Side-chain replacements in a minibinder against a Bacteroidota glutaredoxin

The target is a glutaredoxin from Bacteroidota, with the sequence: MKANVREIRIFYNPEIRAHRMAVAHAQSLVPYVEAYAYDKAPLNDTCWEEILKSLKVHPKELLDKSDPYYQEHLRGRDFDEEGWIHILRHNPHLIKSPIAVRGHKAVICKMPTNIHQLMDTEECQELLKEEPVEAEPLCPDWPNQ

The starting minibinder has the sequence: SKAELRAYIRYLQRVLPEWEREYQKTRRALQAAIAGGSPAAPRLAADLQQEADFLVFLRGIIQRKQREANQ

The predicted pose of the binder on its target:
Amino acid sequence: MKANVREIRIFYNPEIRAHRMAVAHAQSLVPYVEAYAYDKAPLNDTCWEEILKSLKVHPKELLDKSDPYYQEHLRGRDFDEEGWIHILRHNPHLIKSPIAVRGHKAVICKMPTNIHQLMDTEECQELLKEEPVEAEPLCPDWPNQ
Amino acid sequence: SKAELRAYIRYLQRVLPEWEREYQKTRRALQAAIAGGSPAAPRLAADLQQEADFLVFLRGIIQRKQREANQ
């Protein structure tokens, strides 16, 4: 199945209430939500490359800097993109906020309501009334429906 | 399609009580934190407000979708 703008994929830590609330907000915006715990998400290197490109933030901004692993191994250091993707993939517990993806756009949900940045009110209403529209997926390796 | 819209409404109606339960859990935790003088009370109050705001929002969305389904 090609990417569907009536669908949000959200990556989160299910143990965190604010993350679960972001998922609930996604459910209120689009008819199709796929929610993945970070440690079980189908995020390969290509997926992370596209997410980081869309977010336009330094990868350190995704991380919980109070975590002991960050303090011991990452504080004061920088890496190239490949290095940061390796860190993200192998340390999902360090990721502080949910990341939500719709079509080829990604957003960091520092607050549960940040997910609304993927939509506007009129667009959301139109998407709920229309058949799915084909779009190029942000992560081309995601499972086909 | 209106059938898809009604299925979506039913789904949201199942989500609502889950968050009503979460709201009550946070409310009780806040009451306990206040009674115990816990430094967690401000965070729990903020969580409770976020949950209350979401419940108002979700109920509004459900009502709006129900009206659309009946047009």

All structures and effects reported here come from computational prediction, and none is measured.

In the event of a replacement of phenylalanine 54 by histidine in the starting binder, affinity for the target will probably decrease sharply. Phe54, on the second helix, rests against Ala24 and His25 of a target helix, and with histidine the binder cannot be placed reliably. The smaller, more polar ring seems a poor cover for this patch, and the starting design remains the current lead.

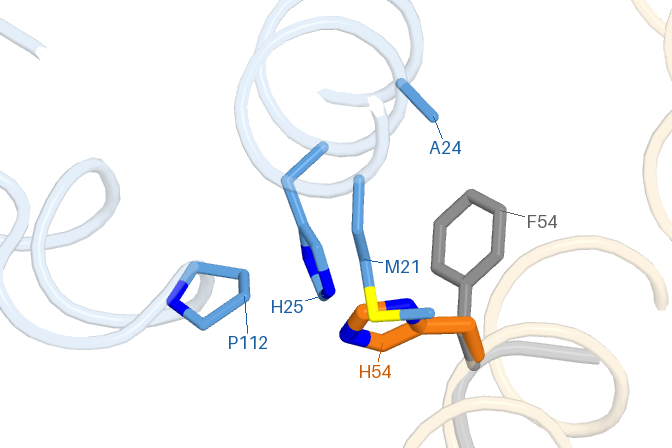
Phenylalanine 54 to histidine, overlaid on the earlier pose, with the old side chain gray, the new one orange, and target Met21, Ala24, His25 and Pro112 blue. These views use one predicted model apiece and draw its polar contacts as dashes; the text goes by what most predictions agree on, which may be fewer bonds.

Changing phenylalanine 57 to tyrosine is predicted to raise binding to the target. On the second helix, Phe57 lies against target His116. Tyr57 keeps that contact, also meets target His25 and Ser28, and forms a hydrogen bond to the serine. The added hydroxyl apparently suits this polar surface at no cost to ring packing. This mutant becomes the current lead.

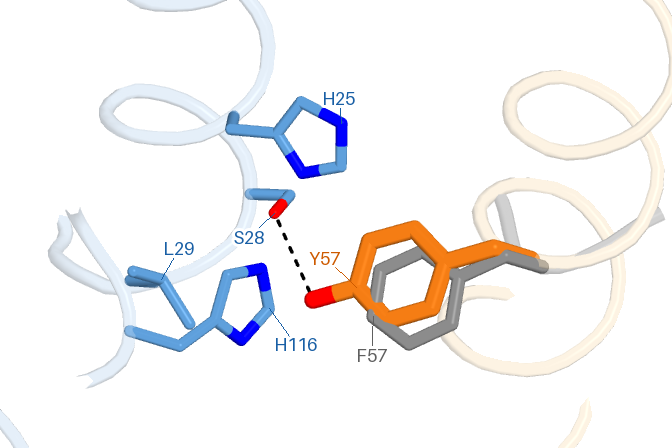
Phenylalanine 57 to tyrosine in the new pose, with target His25, Ser28, Leu29 and His116.

Should tyrosine 8 be changed to lysine and tyrosine 57 to threonine, predicted recognition of the target will deteriorate severely. Tyr8, on the first helix, hydrogen bonds to the target backbone at Gln27, Ser28 and Val30 and leans on Val30 and Pro31. With both rings gone, no credible complex emerges, though the loss cannot be divided between the replacements.

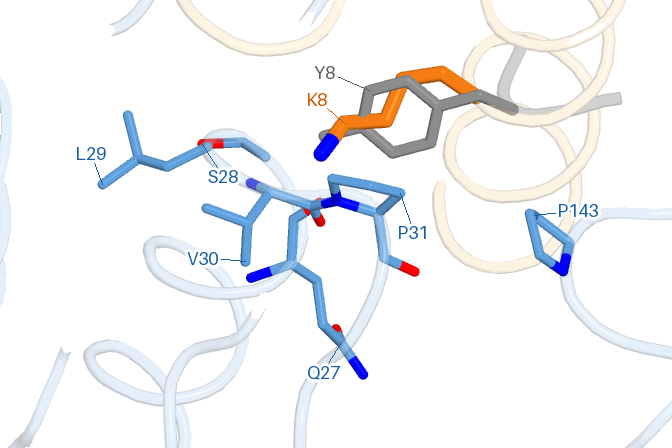
Tyrosine 8 to lysine, overlaid on the earlier pose, with target Gln27 through Pro31.

The serine 1 to asparagine mutant is expected to leave the binder about as able to bind the target. Ser1 hydrogen bonds to target Glu130 through both backbone and side chain, whereas Asn1 has no lasting partner. These bonds at the tip of the chain seem to contribute little, and the current lead keeps its serine.

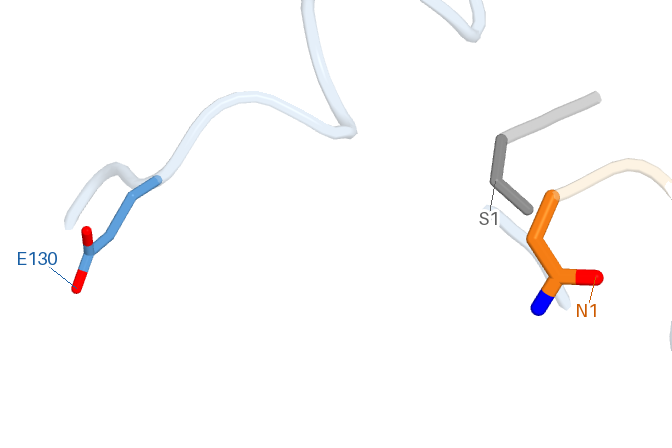
Serine 1 to asparagine, with target Glu130.

In the event of a change from aspartate 47 to alanine, affinity will probably fall steeply. Asp47, on the second helix, sits against target Arg17 and forms a salt bridge with it. A methyl group cannot supply that charge pairing, which may be why the mutant has no well-defined binding mode.

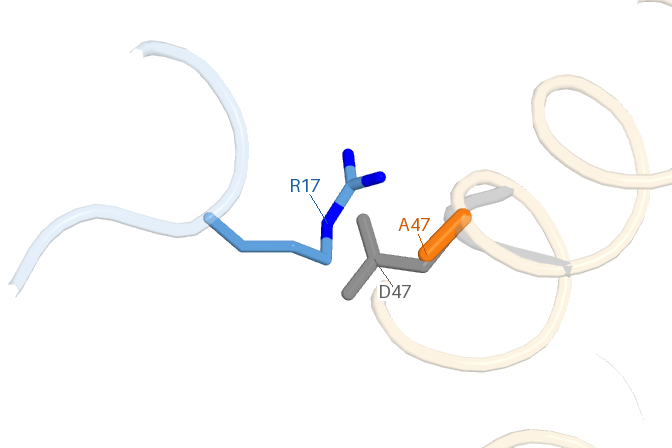
Aspartate 47 to alanine, overlaid on the earlier pose, with target Arg17.

Changing tyrosine 8 to glutamate is predicted to lower binding greatly, and the binder's placement becomes uncertain. Here the loss belongs to position 8 alone. Glutamate has no ring to lay over target Val30 and Pro31, and its carboxylate cannot donate a hydrogen bond to backbone carbonyls, so it probably fills neither of the tyrosine's roles.

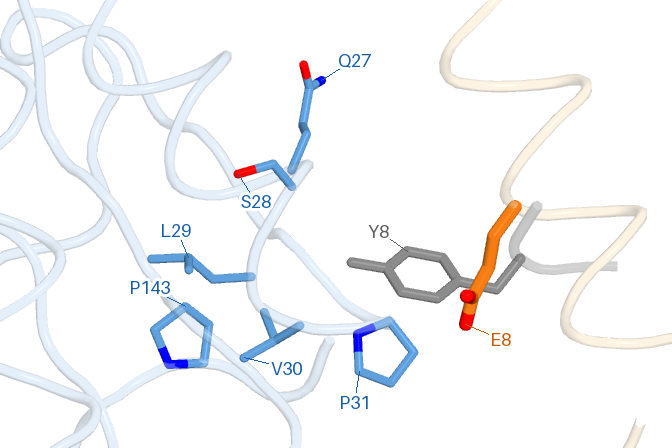
Tyrosine 8 to glutamate, with target Gln27 through Pro31 and Pro143.

Should arginine 10 be changed to leucine and tryptophan 19 to alanine, recognition is expected to deteriorate markedly. Both lie on the first helix, where Arg10 has no regular contact with the target but Trp19 covers target Arg20, Met21 and Ala24. The mutant yields no dependable complex. Removal of the broad indole is the likelier cause, although neither replacement is tested alone.

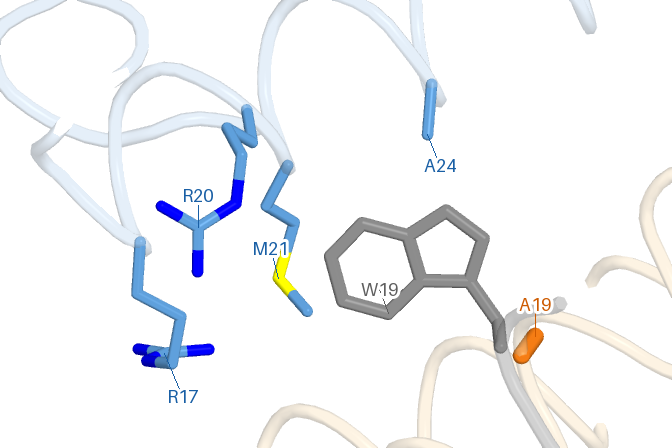
Tryptophan 19 to alanine, overlaid on the earlier pose, with target Arg17, Arg20, Met21 and Ala24.

The mutant combining tyrosine 8 to phenylalanine with leucine 12 to glutamine is predicted to be less able to bind the target. Phe8 lacks the tyrosine's hydrogen bonds and lies against target Ser28 and Trp142, while the binder shifts and its Gln50 meets target Pro112. Binder residue 12 only grazes target Gln27 and Ser28 in either form. The hydroxyl may help hold the ring in place, but an effect of Gln12 cannot be excluded.

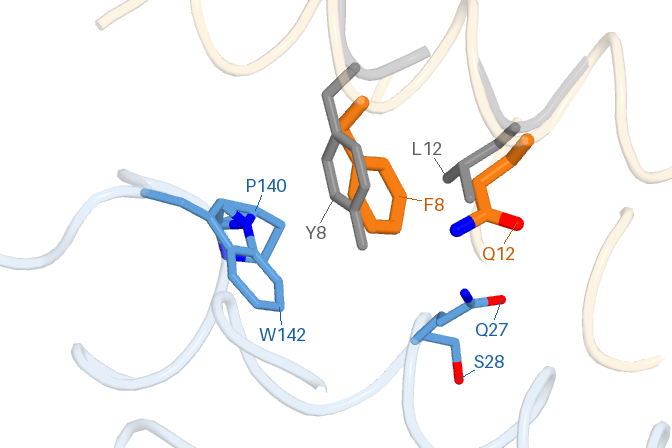
Tyrosine 8 to phenylalanine and leucine 12 to glutamine in the new pose, with target Gln27, Ser28, Pro140 and Trp142.

With leucine 5 changed to valine and phenylalanine 54 to lysine, affinity will probably decrease drastically. Leu5 only brushes target Leu128, whereas Phe54 covers target Ala24 and His25, and the mutant finds no convincing position. Read alongside the histidine mutant, this suggests that position 54 needs a nonpolar group, though Val5 may share the blame.

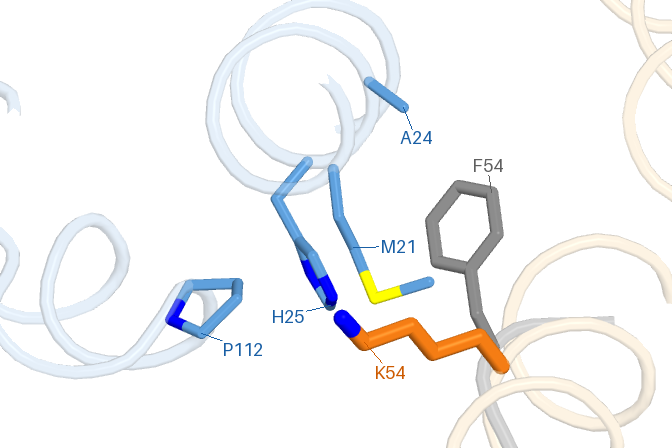
Phenylalanine 54 to lysine, overlaid on the earlier pose, with target Met21, Ala24, His25 and Pro112.

Changing glutamate 4 to phenylalanine will, by prediction, lower binding substantially. Near the start of the first helix, Glu4 forms a salt bridge with target Arg6 but also lies close to the like charge of target Glu130. Phenylalanine removes both interactions and leaves the complex ill-defined, so the attraction plausibly outweighs the repulsion.

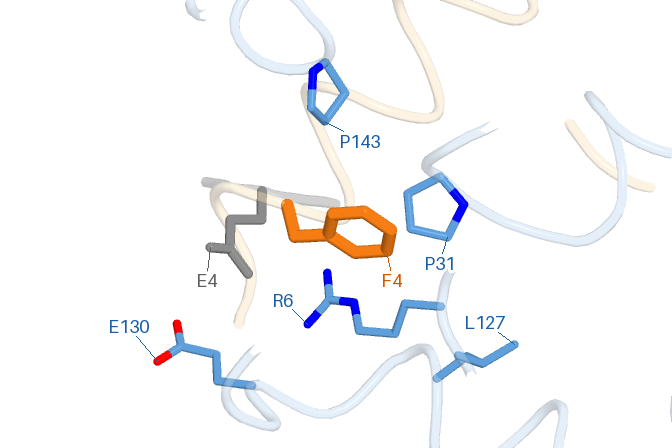
Glutamate 4 to phenylalanine, overlaid on the earlier pose, with target Arg6, Pro31 and Glu130.

Should glutamine 50 be changed to glutamate, modelled recognition will deteriorate sharply. Gln50, on the second helix, hydrogen bonds to target Arg17, while Glu50 makes a salt bridge there and touches target Met21. These contacts look favorable and do not explain the loss. Possibly another carboxylate beside the binder's Asp47 and Glu51 concentrates too much negative charge.

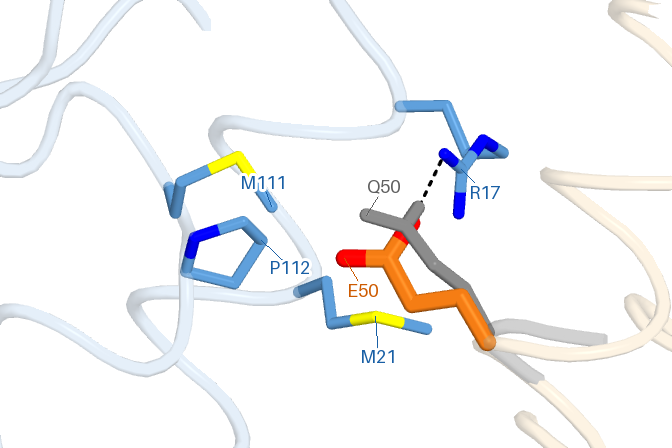
Glutamine 50 to glutamate, with target Arg17, Met21, Met111 and Pro112.

The tyrosine 8 to threonine mutant is expected to leave the binder far less able to bind. Thr8 scarcely reaches target Gln27 and Pro31, and the bonds to the backbone disappear. The binder moves, bringing Ile61 onto target Ser28, while Tyr11, Trp19 and Glu51 lose interactions with target Gln27, Ala24 and Met21, respectively. A hydroxyl on so short a side chain appears unable to anchor the helix.

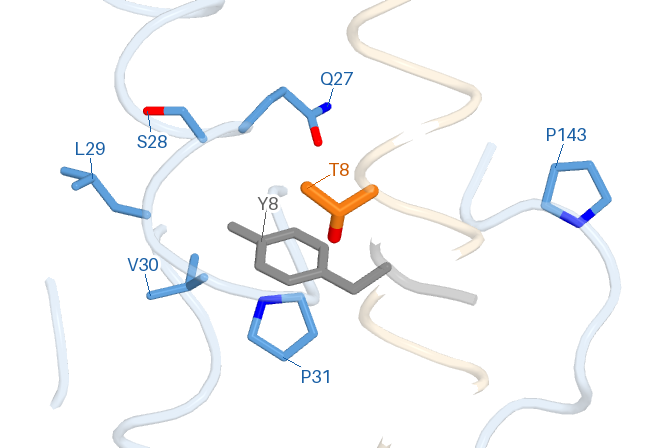
Tyrosine 8 to threonine, with target Gln27 through Pro31 and Pro143.

In the event of changes from arginine 14 to threonine and tyrosine 57 to serine, affinity will probably drop a long way. Arg14 has no stable partner on the target, whereas Tyr57 engages target His25, Ser28 and His116. Serine keeps a hydroxyl but lacks the ring and its reach. That may be why no trustworthy complex forms, although the two effects are not separated.

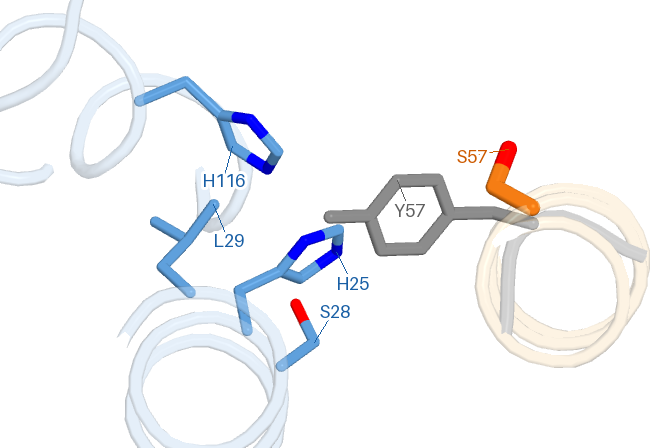
Tyrosine 57 to serine, overlaid on the earlier pose, with target His25, Ser28, Leu29 and His116.

Changing valine 15 to glutamine is predicted to lower binding. Either side chain at this first-helix position makes only glancing contact with target Gln27, so the contacts offer no explanation.

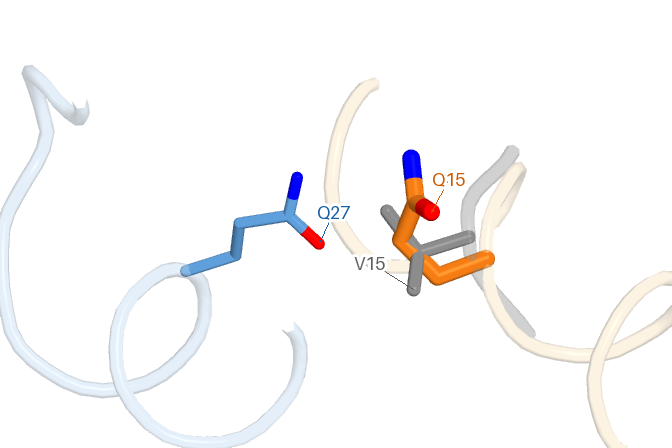
Valine 15 to glutamine, with target Gln27.

Should glutamate 22 be changed to glutamine, recognition is predicted to deteriorate greatly. Glu22, on the first helix, forms a salt bridge with target Arg20, and the mutant cannot be positioned with any certainty. Because glutamine is nearly the same size but neutral, the charge is probably what matters.

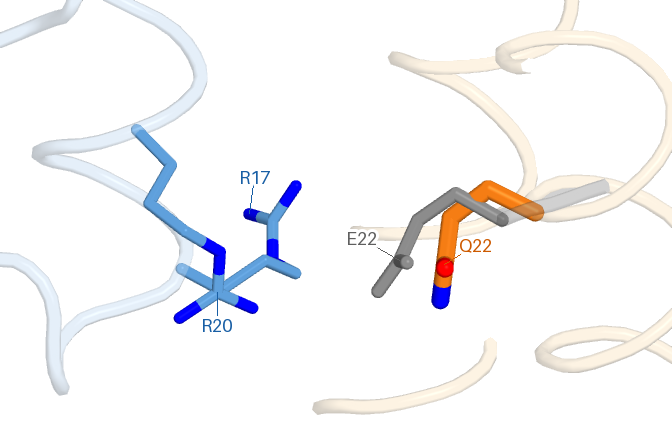
Glutamate 22 to glutamine, overlaid on the earlier pose, with target Arg17 and Arg20.

The mutant pairing glutamate 4 to tryptophan with glutamine 50 to valine is expected to be much less able to bind. It gives up the salt bridge to target Arg6 and the hydrogen bond to target Arg17, and no clear binding mode remains. Either loss could be responsible. The current lead still carries Tyr57 as its only replacement.

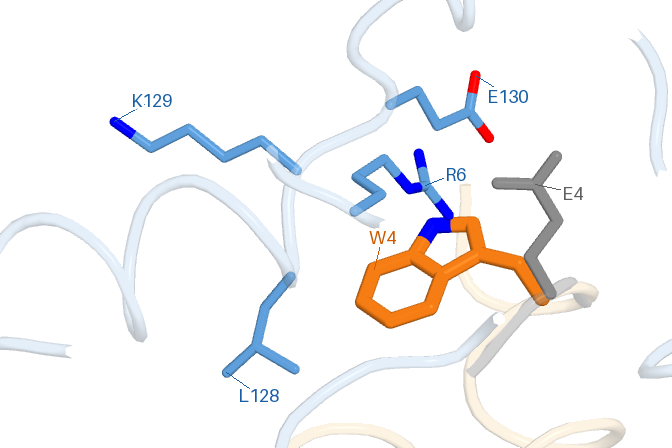
Glutamate 4 to tryptophan, overlaid on the earlier pose, with target Arg6, Leu128, Lys129 and Glu130.

In the event of a change from tyrosine 8 to tryptophan, predicted affinity will increase. Trp8 loses the hydrogen bond to target Ser28 but keeps those to the backbone of Gln27 and Val30, and it covers target Leu29 as well as Val30 and Pro31. Nearby, binder Glu4 now touches and hydrogen bonds to target Tyr32, and binder Leu12 settles against target Gln27. The indole seems to succeed by joining a hydrogen bond donor to a larger aromatic face. This mutant becomes the current lead.

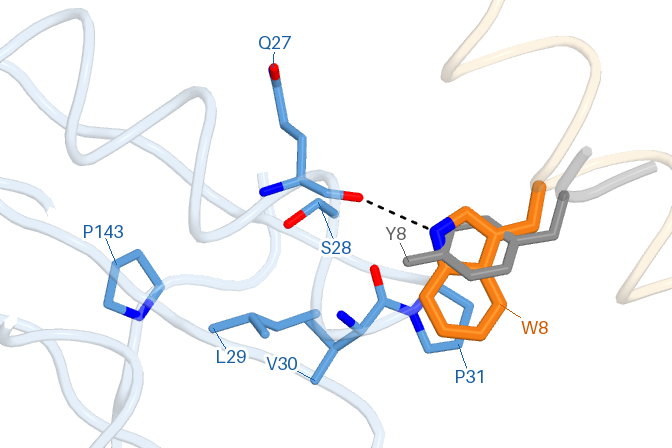
Tyrosine 8 to tryptophan, with target Gln27 through Pro31 and Pro143.

Changing tyrosine 11 to arginine and isoleucine 61 to glutamine is predicted to raise binding. Tyr11 rests on target Gln27 and hydrogen bonds to it. Arg11 stays against that residue and bonds to the target backbone at Gln27, Val30 and Pro31. Binder residue 61 only skims target Ser28 before and after, and binder Phe54 loses a contact with target Met21. Arginine's reach and multiple donors plausibly suit this backbone, but the gain belongs to the pair, and both replacements are kept.

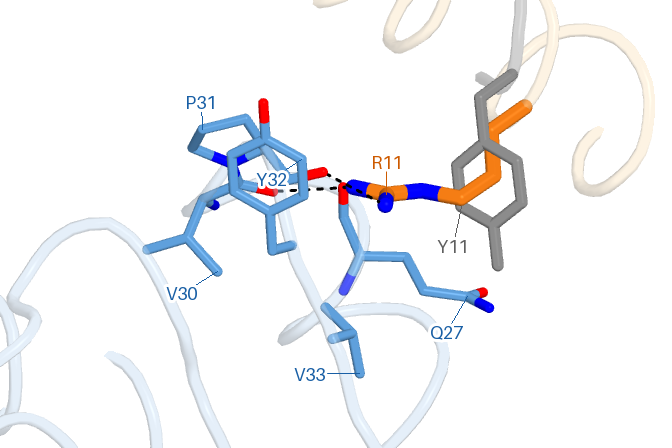
Tyrosine 11 to arginine, with target Gln27, Val30, Pro31, Tyr32 and Val33.

The best design overall carries Trp8, Arg11, Tyr57 and Gln61. Its interface is modelled with confidence, and it is predicted to bind far better than the starting binder. Its sequence is: SKAELRAWIRRLQRVLPEWEREYQKTRRALQAAIAGGSPAAPRLAADLQQEADFLVYLRGQIQRKQREANQ

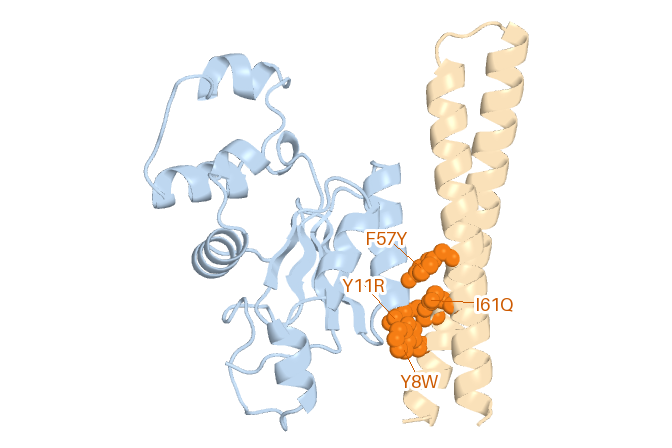
The final complex, with the target pale blue, the binder pale orange, and side chains that differ from the start as orange spheres.

The predictions favor a binder that offers hydrogen bond donors to the target backbone from Gln27 to Pro31. Binder position 8 does best with a large aromatic donor, tryptophan ahead of tyrosine, supported by Leu12 and by Arg11, which is tested only together with Gln61. Along the adjoining target helix, the favored binder residues are Trp19 over the stretch from Arg17 to Ala24, a nonpolar Phe54 over Ala24 and His25, and Tyr57, which bonds to Ser28 while also reaching His116.

The predictions also favor keeping the binder's partners for the target arginines: Glu4 for Arg6, and Asp47, Glu51 and a neutral Gln50 for Arg17. Glu22 appears worth retaining too, although its bridge to target Arg20 is not among the final contacts. The changes to avoid are small or charged side chains at the aromatic positions, histidine at 54, glutamine at 15, removal of the acids at 4, 22 or 47, and an extra acid at 50.